Mutations in a nanobody designed against a Bacillota glyoxalase-family protein

The target was a glyoxalase/fosfomycin resistance/dioxygenase domain-containing protein from Bacillota, possibly a single domain of it. The site lay mainly on β-strands, with adjoining loops, and offered aromatic, polar and charged side chains. All structures and binding changes described here came from computational prediction, and none was measured.

Target sequence: MKRSMMQMYVKNSAEAVELYQKAFNATIGNDWRNSDGSCAHVELNSYGQILAISESTDDIIIGNNMQFCFHFEENEAEKVNHAYEVLKDGAKIVGPIGECPFSKCMFALIDKFGVHWCIFN

Starting nanobody: QVQLVESGGGSVQAGGSLRLSCVASGDTDSIDIMGWFRQAPGKEREGVAALFTDVGRTYYADSVKGRFTVSLDNAKNTVYLQMNSLKPEDTALYYCAASRWGTGELDDPEFWRYWGQGTQVTVSA

Computed backbone of the complex, before any changes:
Amino acid sequence: MKRSMMQMYVKNSAEAVELYQKAFNATIGNDWRNSDGSCAHVELNSYGQILAISESTDDIIIGNNMQFCFHFEENEAEKVNHAYEVLKDGAKIVGPIGECPFSKCMFALIDKFGVHWCIFN
Amino acid sequence: QVQLVESGGGSVQAGGSLRLSCVASGDTDSIDIMGWFRQAPGKEREGVAALFTDVGRTYYADSVKGRFTVSLDNAKNTVYLQMNSLKPEDTALYYCAASRWGTGELDDPEFWRYWGQGTQVTVSA
């Protein structure tokens, strides 16, 4: 295996790149755009995890069987809180941020682009 | 250093097909994207098709969608352009192009680092 990445196809992909950069303190790596500024292939590096964003050419169908999970260190609740504050705008909250049996700070949501997240320490 | 060598150009009647090939040599591990541009007489060089070599995503100019297919043979470091249902408007000098991991815009030739010499495609009515 050469590498792995979390590949997302979304509408308004340029906005999604900005949102995920802010939510996950990501740096842009590979950054190829279409002439309208939408993503042909853009890679963000978030804490060593590659998020790949491309503009969807099809209608988005939001399922219920896939979720991206970030498991932060026990002392990193601030990263979980920051991601929540950024991602919650326009999101469907599945699990509001708070303590659960296995984590002091966890949330789950479907963001405004239809991507499912579970972020916890 | 990367070298790109195109082949497969020629003359064909409208409705015909051609397959272009582009062999990459040199530091090919540094290539992240490969593609095809074309330039008709008196016109600017325009993007035709692109392929991201790692993820396999493909992109096409609207004028060629459904007629052209770009593909990659990693074992041979060769990108292909299968051109079907050719029209006189497809007549141009076709260039293979490649670039490295970084920042770019698909349709802007200035972001593409490596270029072949071009292969002529002529489509007669």

Residues are numbered sequentially along each chain, without an antibody numbering scheme. Mutations always refer to the nanobody. Each step was made on, and compared with, the working design, meaning the best one up to that point.

1. D54E was predicted to improve binding. This CDR2 residue kept its salt bridge to target R3, and the longer glutamate also reached target M5. The added packing may have outweighed a new, unfavorable proximity to target E43. The mutation was carried forward.

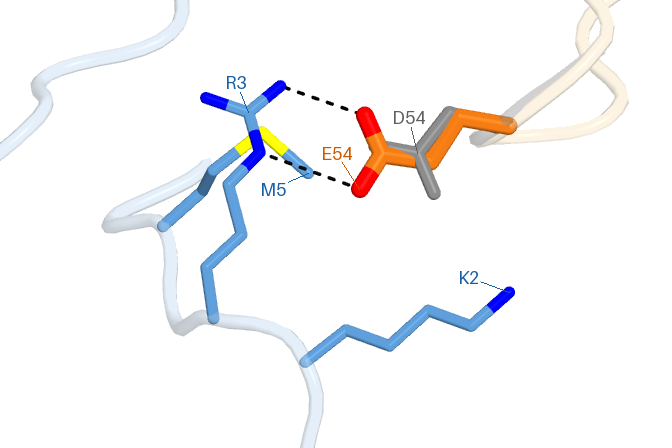
D54E beside target K2, R3 and M5, with the old side chain in gray, the new one in orange and target residues in blue. Throughout, dashed lines are the polar contacts of just the one model drawn; the description keeps to bonds found in a majority of the models.

2. F111Y left predicted binding about the same. Either ring at this CDR3 position rested against target W32, and the hydroxyl added no new contact. The working design kept F111.

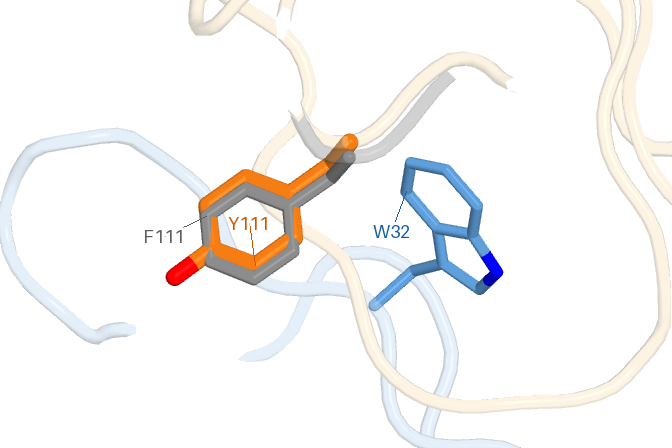
F111Y beside target W32.

3. With E105I, predicted binding was much weaker. The CDR3 glutamate had lain against target S35, and the variant could not be placed reliably on the target. Losing that modest contact did not readily explain so large a change. The mutation was set aside.

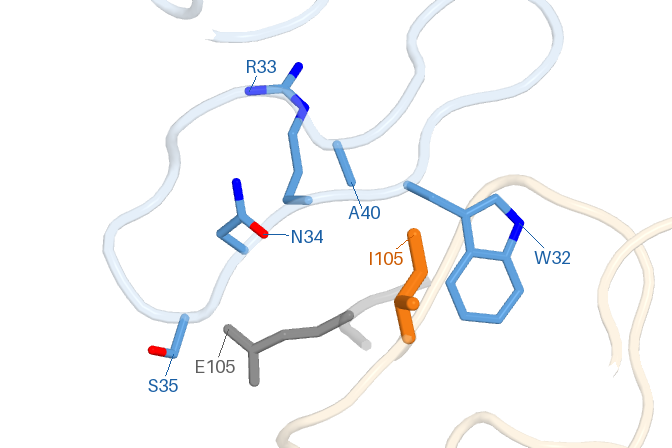
E105I overlaid on the earlier pose, near target W32, R33, N34 and S35.

4. Predicted binding was essentially unchanged by I33V, in CDR1. The smaller branched side chain still met target W32, although nanobody E105 lost touch with target S35. The extra carbon of isoleucine appeared dispensable, but with no gain, I33 stayed.

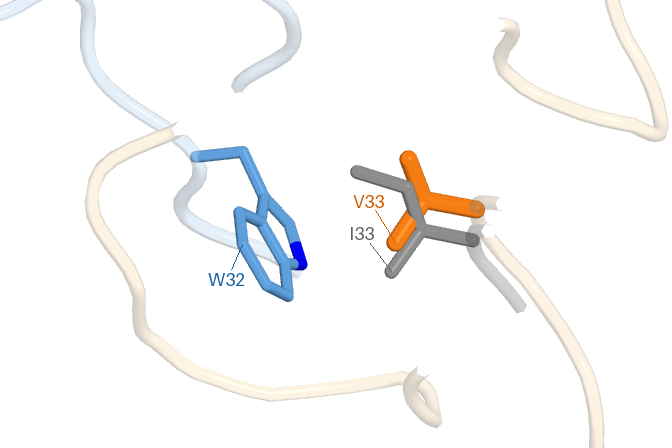
I33V beside target W32.

5. Y59F made little difference to predicted binding. The CDR2 ring remained against target A40 but lost its hydrogen bond to that residue's backbone. Meanwhile, nanobody R57 exchanged packing for a hydrogen bond at target S54. The hydroxyl was therefore either unimportant or compensated for, and Y59 was retained.

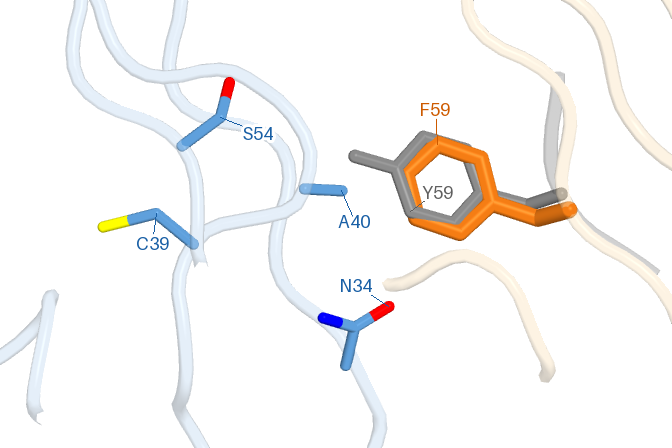
Y59F among target N34, C39, A40 and S54.

6. L106N was expected to reduce affinity sharply. In CDR3, leucine had fitted against target W32 and A40 while its backbone bonded to that of target R33. The variant had no dependable binding mode and was dropped. A polar amide was probably a poor match for this nonpolar patch.

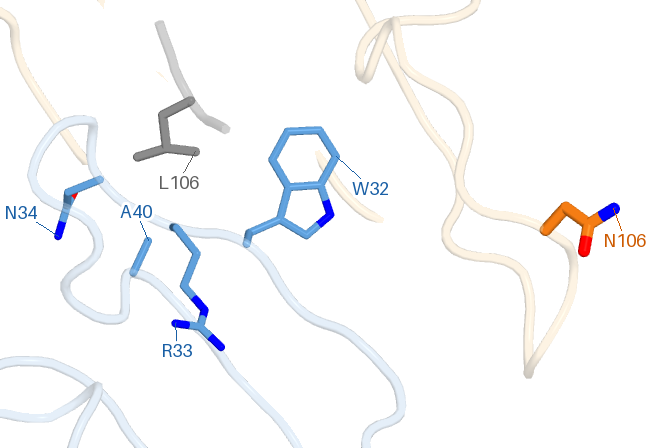
L106N overlaid on the earlier pose, near target W32, R33 and A40.

7. The I33M variant was a poorer predicted binder. Methionine still touched target W32, and the backbone of nanobody G102 gained a hydrogen bond to that tryptophan, but nanobody V55 lost contact with target H41. Given the tolerance of valine, position 33 may suit a compact, branched side chain better than a long, flexible one. I33 was kept.

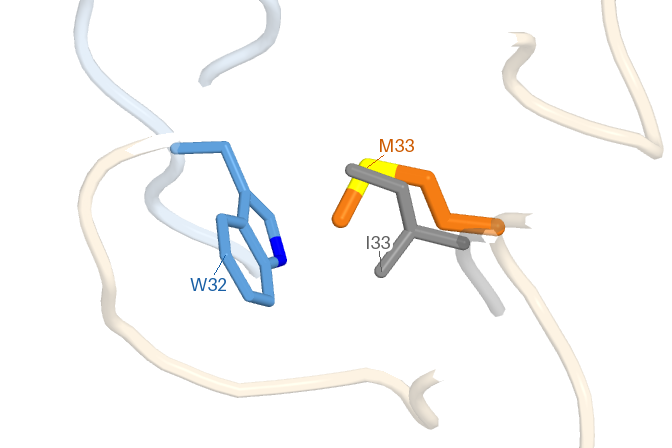
I33M beside target W32.

8. I33V/R57Y/L106F was predicted to impair binding severely, and was discarded. Beforehand, CDR2 residue R57 had lain along target Y9 and S54 and hydrogen-bonded to the backbone of target E55, while nanobody I33 and L106 both met target W32. No reliable complex emerged afterward. Since I33V alone had been neutral, the new aromatic rings were the likelier cause, although their effects could not be separated.

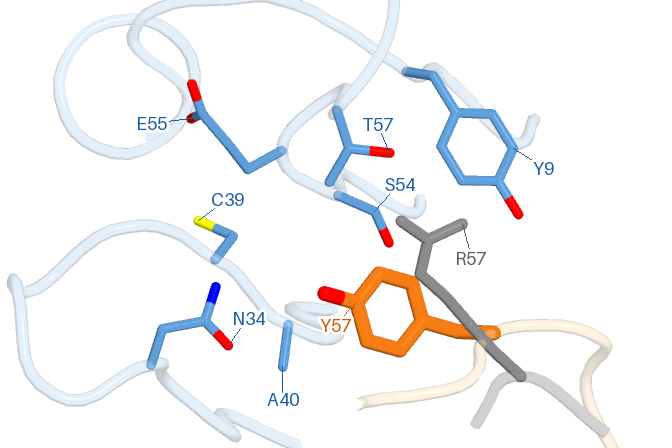
R57Y near target Y9, S54 and E55.

9. Predicted binding was stronger with W101R/E105I/F111Y, all in CDR3. Nanobody W101 had covered target G29 and N30. Arginine kept the N30 contact and formed a salt bridge with target E43, despite approaching the like-charged target R3. Nanobody I105 and Y111 preserved the contacts with target S35 and W32, respectively.

The salt bridge was a plausible source of the gain, but W101R was never tested alone. E105I had been very damaging by itself, so its effect evidently depended on the surrounding sequence. All three mutations entered the working design.

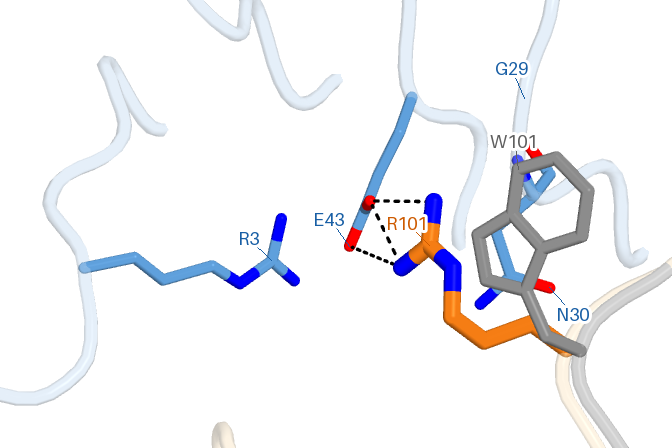
W101R among target R3, G29, N30 and E43.

10. T103P greatly reduced predicted binding and was not adopted. Threonine had touched target D31, between nanobody G102 and G104, whose backbones paired with the target strand. The variant's position on the target was uncertain. Proline restricts backbone angles and may have distorted this stretch of CDR3.

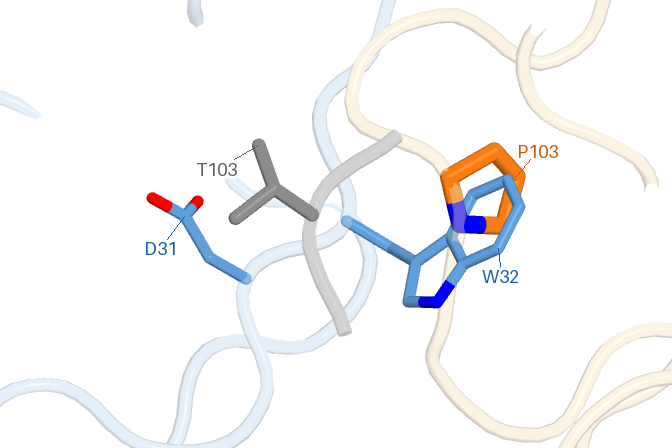
T103P overlaid on the earlier pose, near target D31 and W32.

11. F52V/S99G/Y111L gave a far poorer predicted binder. All three original residues had contacted target W32, and F52, in CDR2, also reached target A40 and H41. No convincing arrangement was found for the variant. Shrinking them together presumably removed much of the packing around the tryptophan, though no single mutation could be blamed. None was kept.

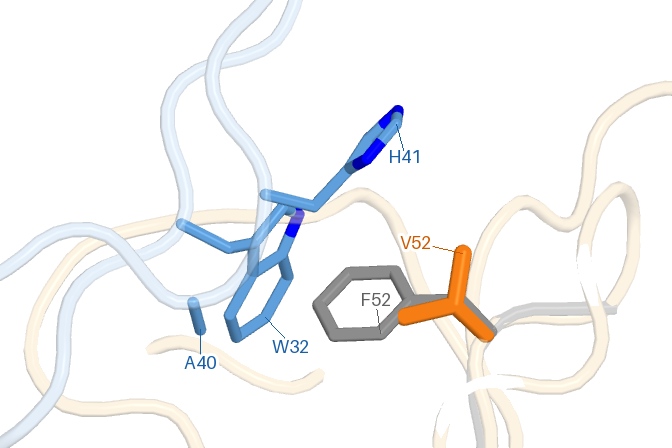
F52V overlaid on the earlier pose, near target W32, A40 and H41.

12. Predicted binding fell steeply with G102L. The glycine backbone had hydrogen-bonded to target N30 and to the backbone of target D31, whereas the variant did not settle into a credible pose. This close approach may have required glycine's small size or its freedom of backbone angle. G102 remained.

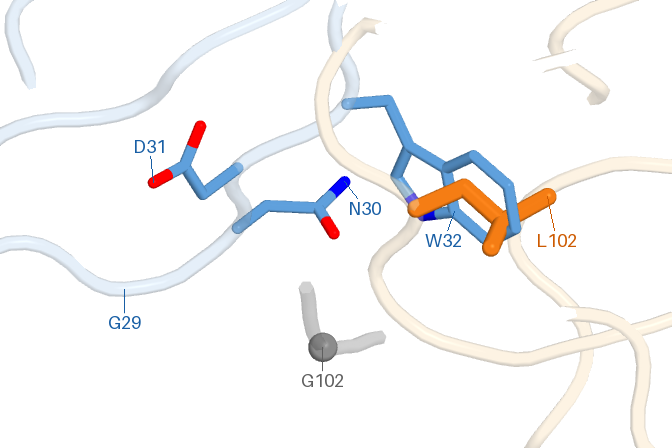
G102L overlaid on the earlier pose, near target G29, N30, D31 and W32.

13. G104M was likewise expected to reduce affinity greatly. This glycine had paired with the backbone of target D31 and R33, and with methionine the complex could not be modelled reliably. A side chain probably crowded the two main chains or altered the loop's shape. G104 was retained.

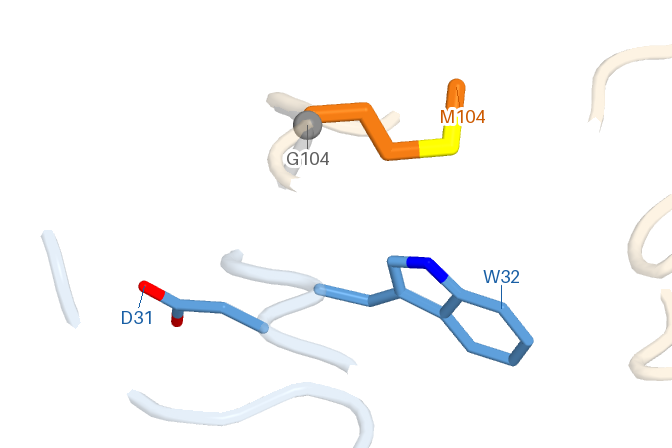
G104M near target D31 and W32.

14. T103K was expected to enhance affinity. Lysine only grazed target D31, against which threonine had packed, so direct contacts did not explain the gain. A positive charge near the aspartate may have helped, although no salt bridge was seen. K103 joined the working design.

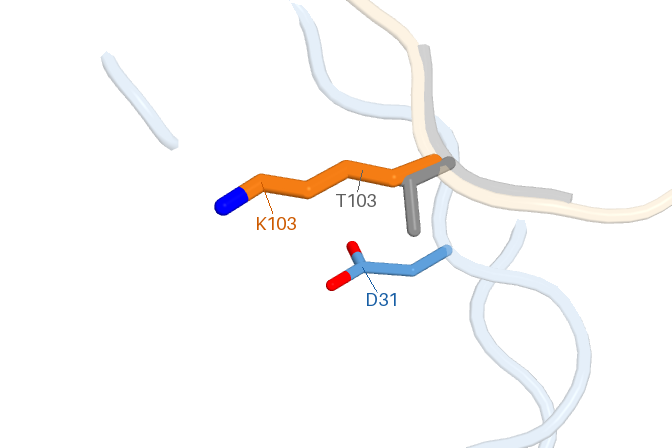
T103K beside target D31.

15. For I33Y/G102E/Y111K, predicted binding was far weaker. Nanobody Y33 still met target W32, but K111 scarcely reached it. Nanobody E102 kept the backbone pairing with target D31 and lost the bond to target N30. Elsewhere, nanobody D32 also lost its hydrogen bond to N30, and nanobody F52 came away from target W32 and A40. The combination appeared to loosen the center of the interface and was rejected.

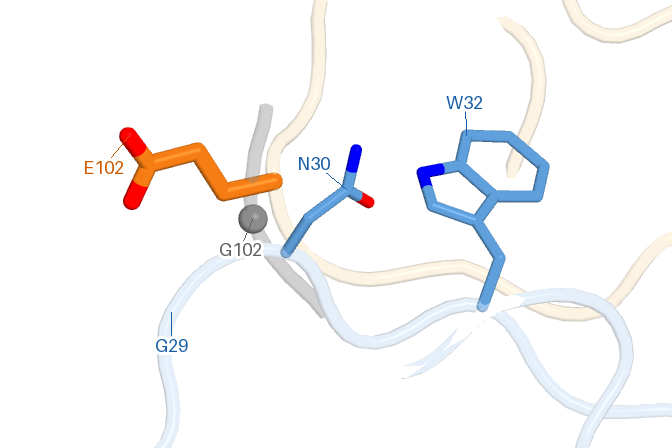
G102E near target G29, N30 and W32.

16. I105S was predicted to impair binding. Isoleucine had rested on target S35, whereas serine only brushed target W32 and R33. Glutamate had also reached S35, suggesting that side-chain size mattered here, although size could not account for step 3. I105 stayed.

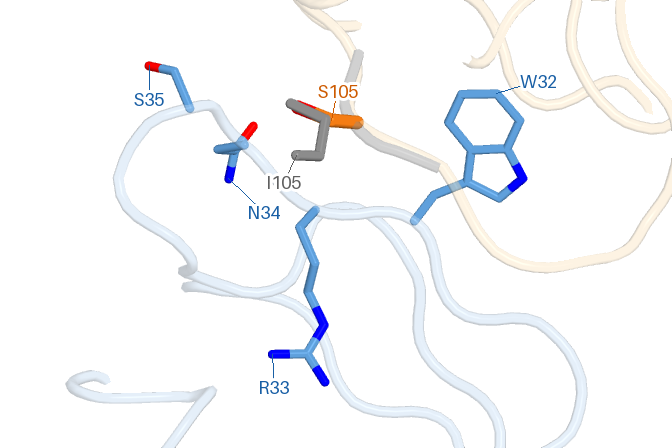
I105S among target W32, R33, N34 and S35.

17. With F52W, predicted binding was reduced. Tryptophan kept the contacts with target W32, A40 and H41, but nanobody Y59 lost both its packing and its hydrogen bond at A40. The larger ring seemed to displace its neighbor, and F52 was kept.

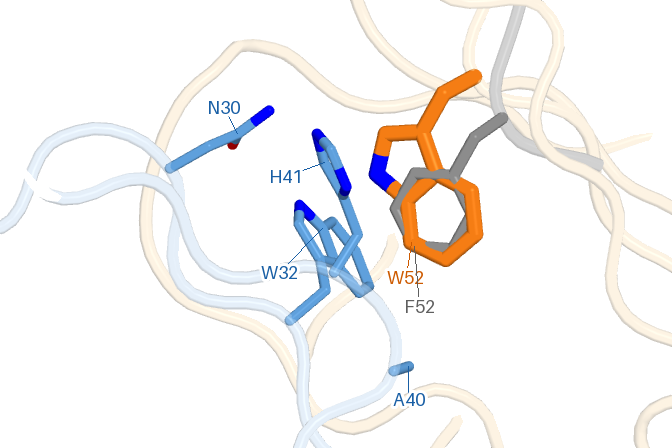
F52W among target N30, W32, A40 and H41.

18. R57Y/K103E/G104R was a much poorer predicted binder and was not carried forward. It replaced the arginine that contacted target Y9 and E55, reversed the charge beside target D31, and added bulk at a glycine paired with the target backbone. No trustworthy pose resulted. Step 13 suggested that losing G104 could have sufficed, but the contributions were not isolated.

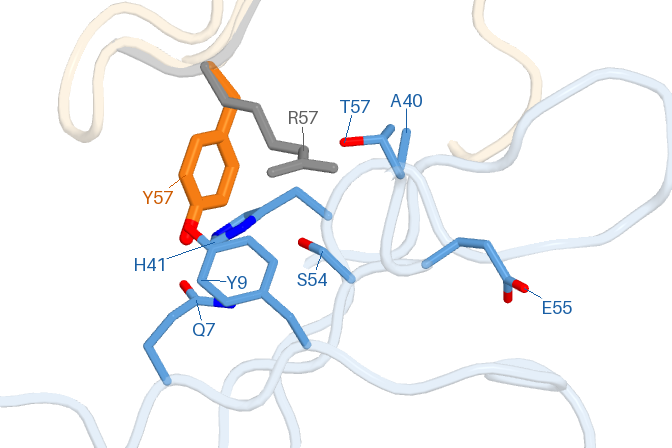
R57Y overlaid on the earlier pose, near target Y9, S54 and E55.

The best design was the one reached in step 14, carrying D54E/W101R/T103K/E105I/F111Y. Its predicted binding was far stronger than that of the starting nanobody, and its interface was modelled with confidence.

Final nanobody: QVQLVESGGGSVQAGGSLRLSCVASGDTDSIDIMGWFRQAPGKEREGVAALFTEVGRTYYADSVKGRFTVSLDNAKNTVYLQMNSLKPEDTALYYCAASRRGKGILDDPEYWRYWGQGTQVTVSA

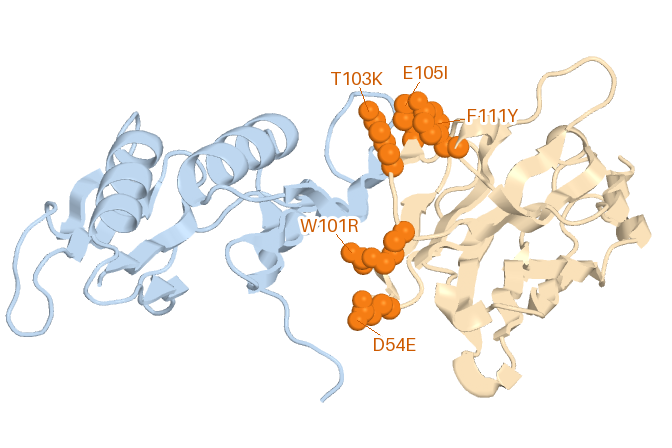
The final complex, with the target in pale blue, the nanobody in pale orange and side chains that differ from the start as orange spheres.

Overall, the predictions favored a binder that enclosed target W32 and paired its CDR3 backbone with target D31 and R33. Around the tryptophan, they favored isoleucine or valine at nanobody position 33, phenylalanine at 52, leucine at 106 and phenylalanine or tyrosine at 111. Nanobody S99 and W112 also contributed contacts but were not varied individually. The backbone pairing was best served by glycine at 102 and 104, with lysine preferred between them.

At the edges, the predictions favored nanobody E54 facing target R3, and an aromatic ring at 59 against target A40. Nanobody R101, facing target E43, and I105, on target S35, were supported as part of a combination. Nanobody R57 was replaced only alongside other mutations, so its importance remained uncertain. The changes to avoid, according to the predictions, were side chains at either glycine, proline at 103, asparagine at 106, serine at 105, methionine at 33, tryptophan at 52, and shrinking several residues around target W32 at once.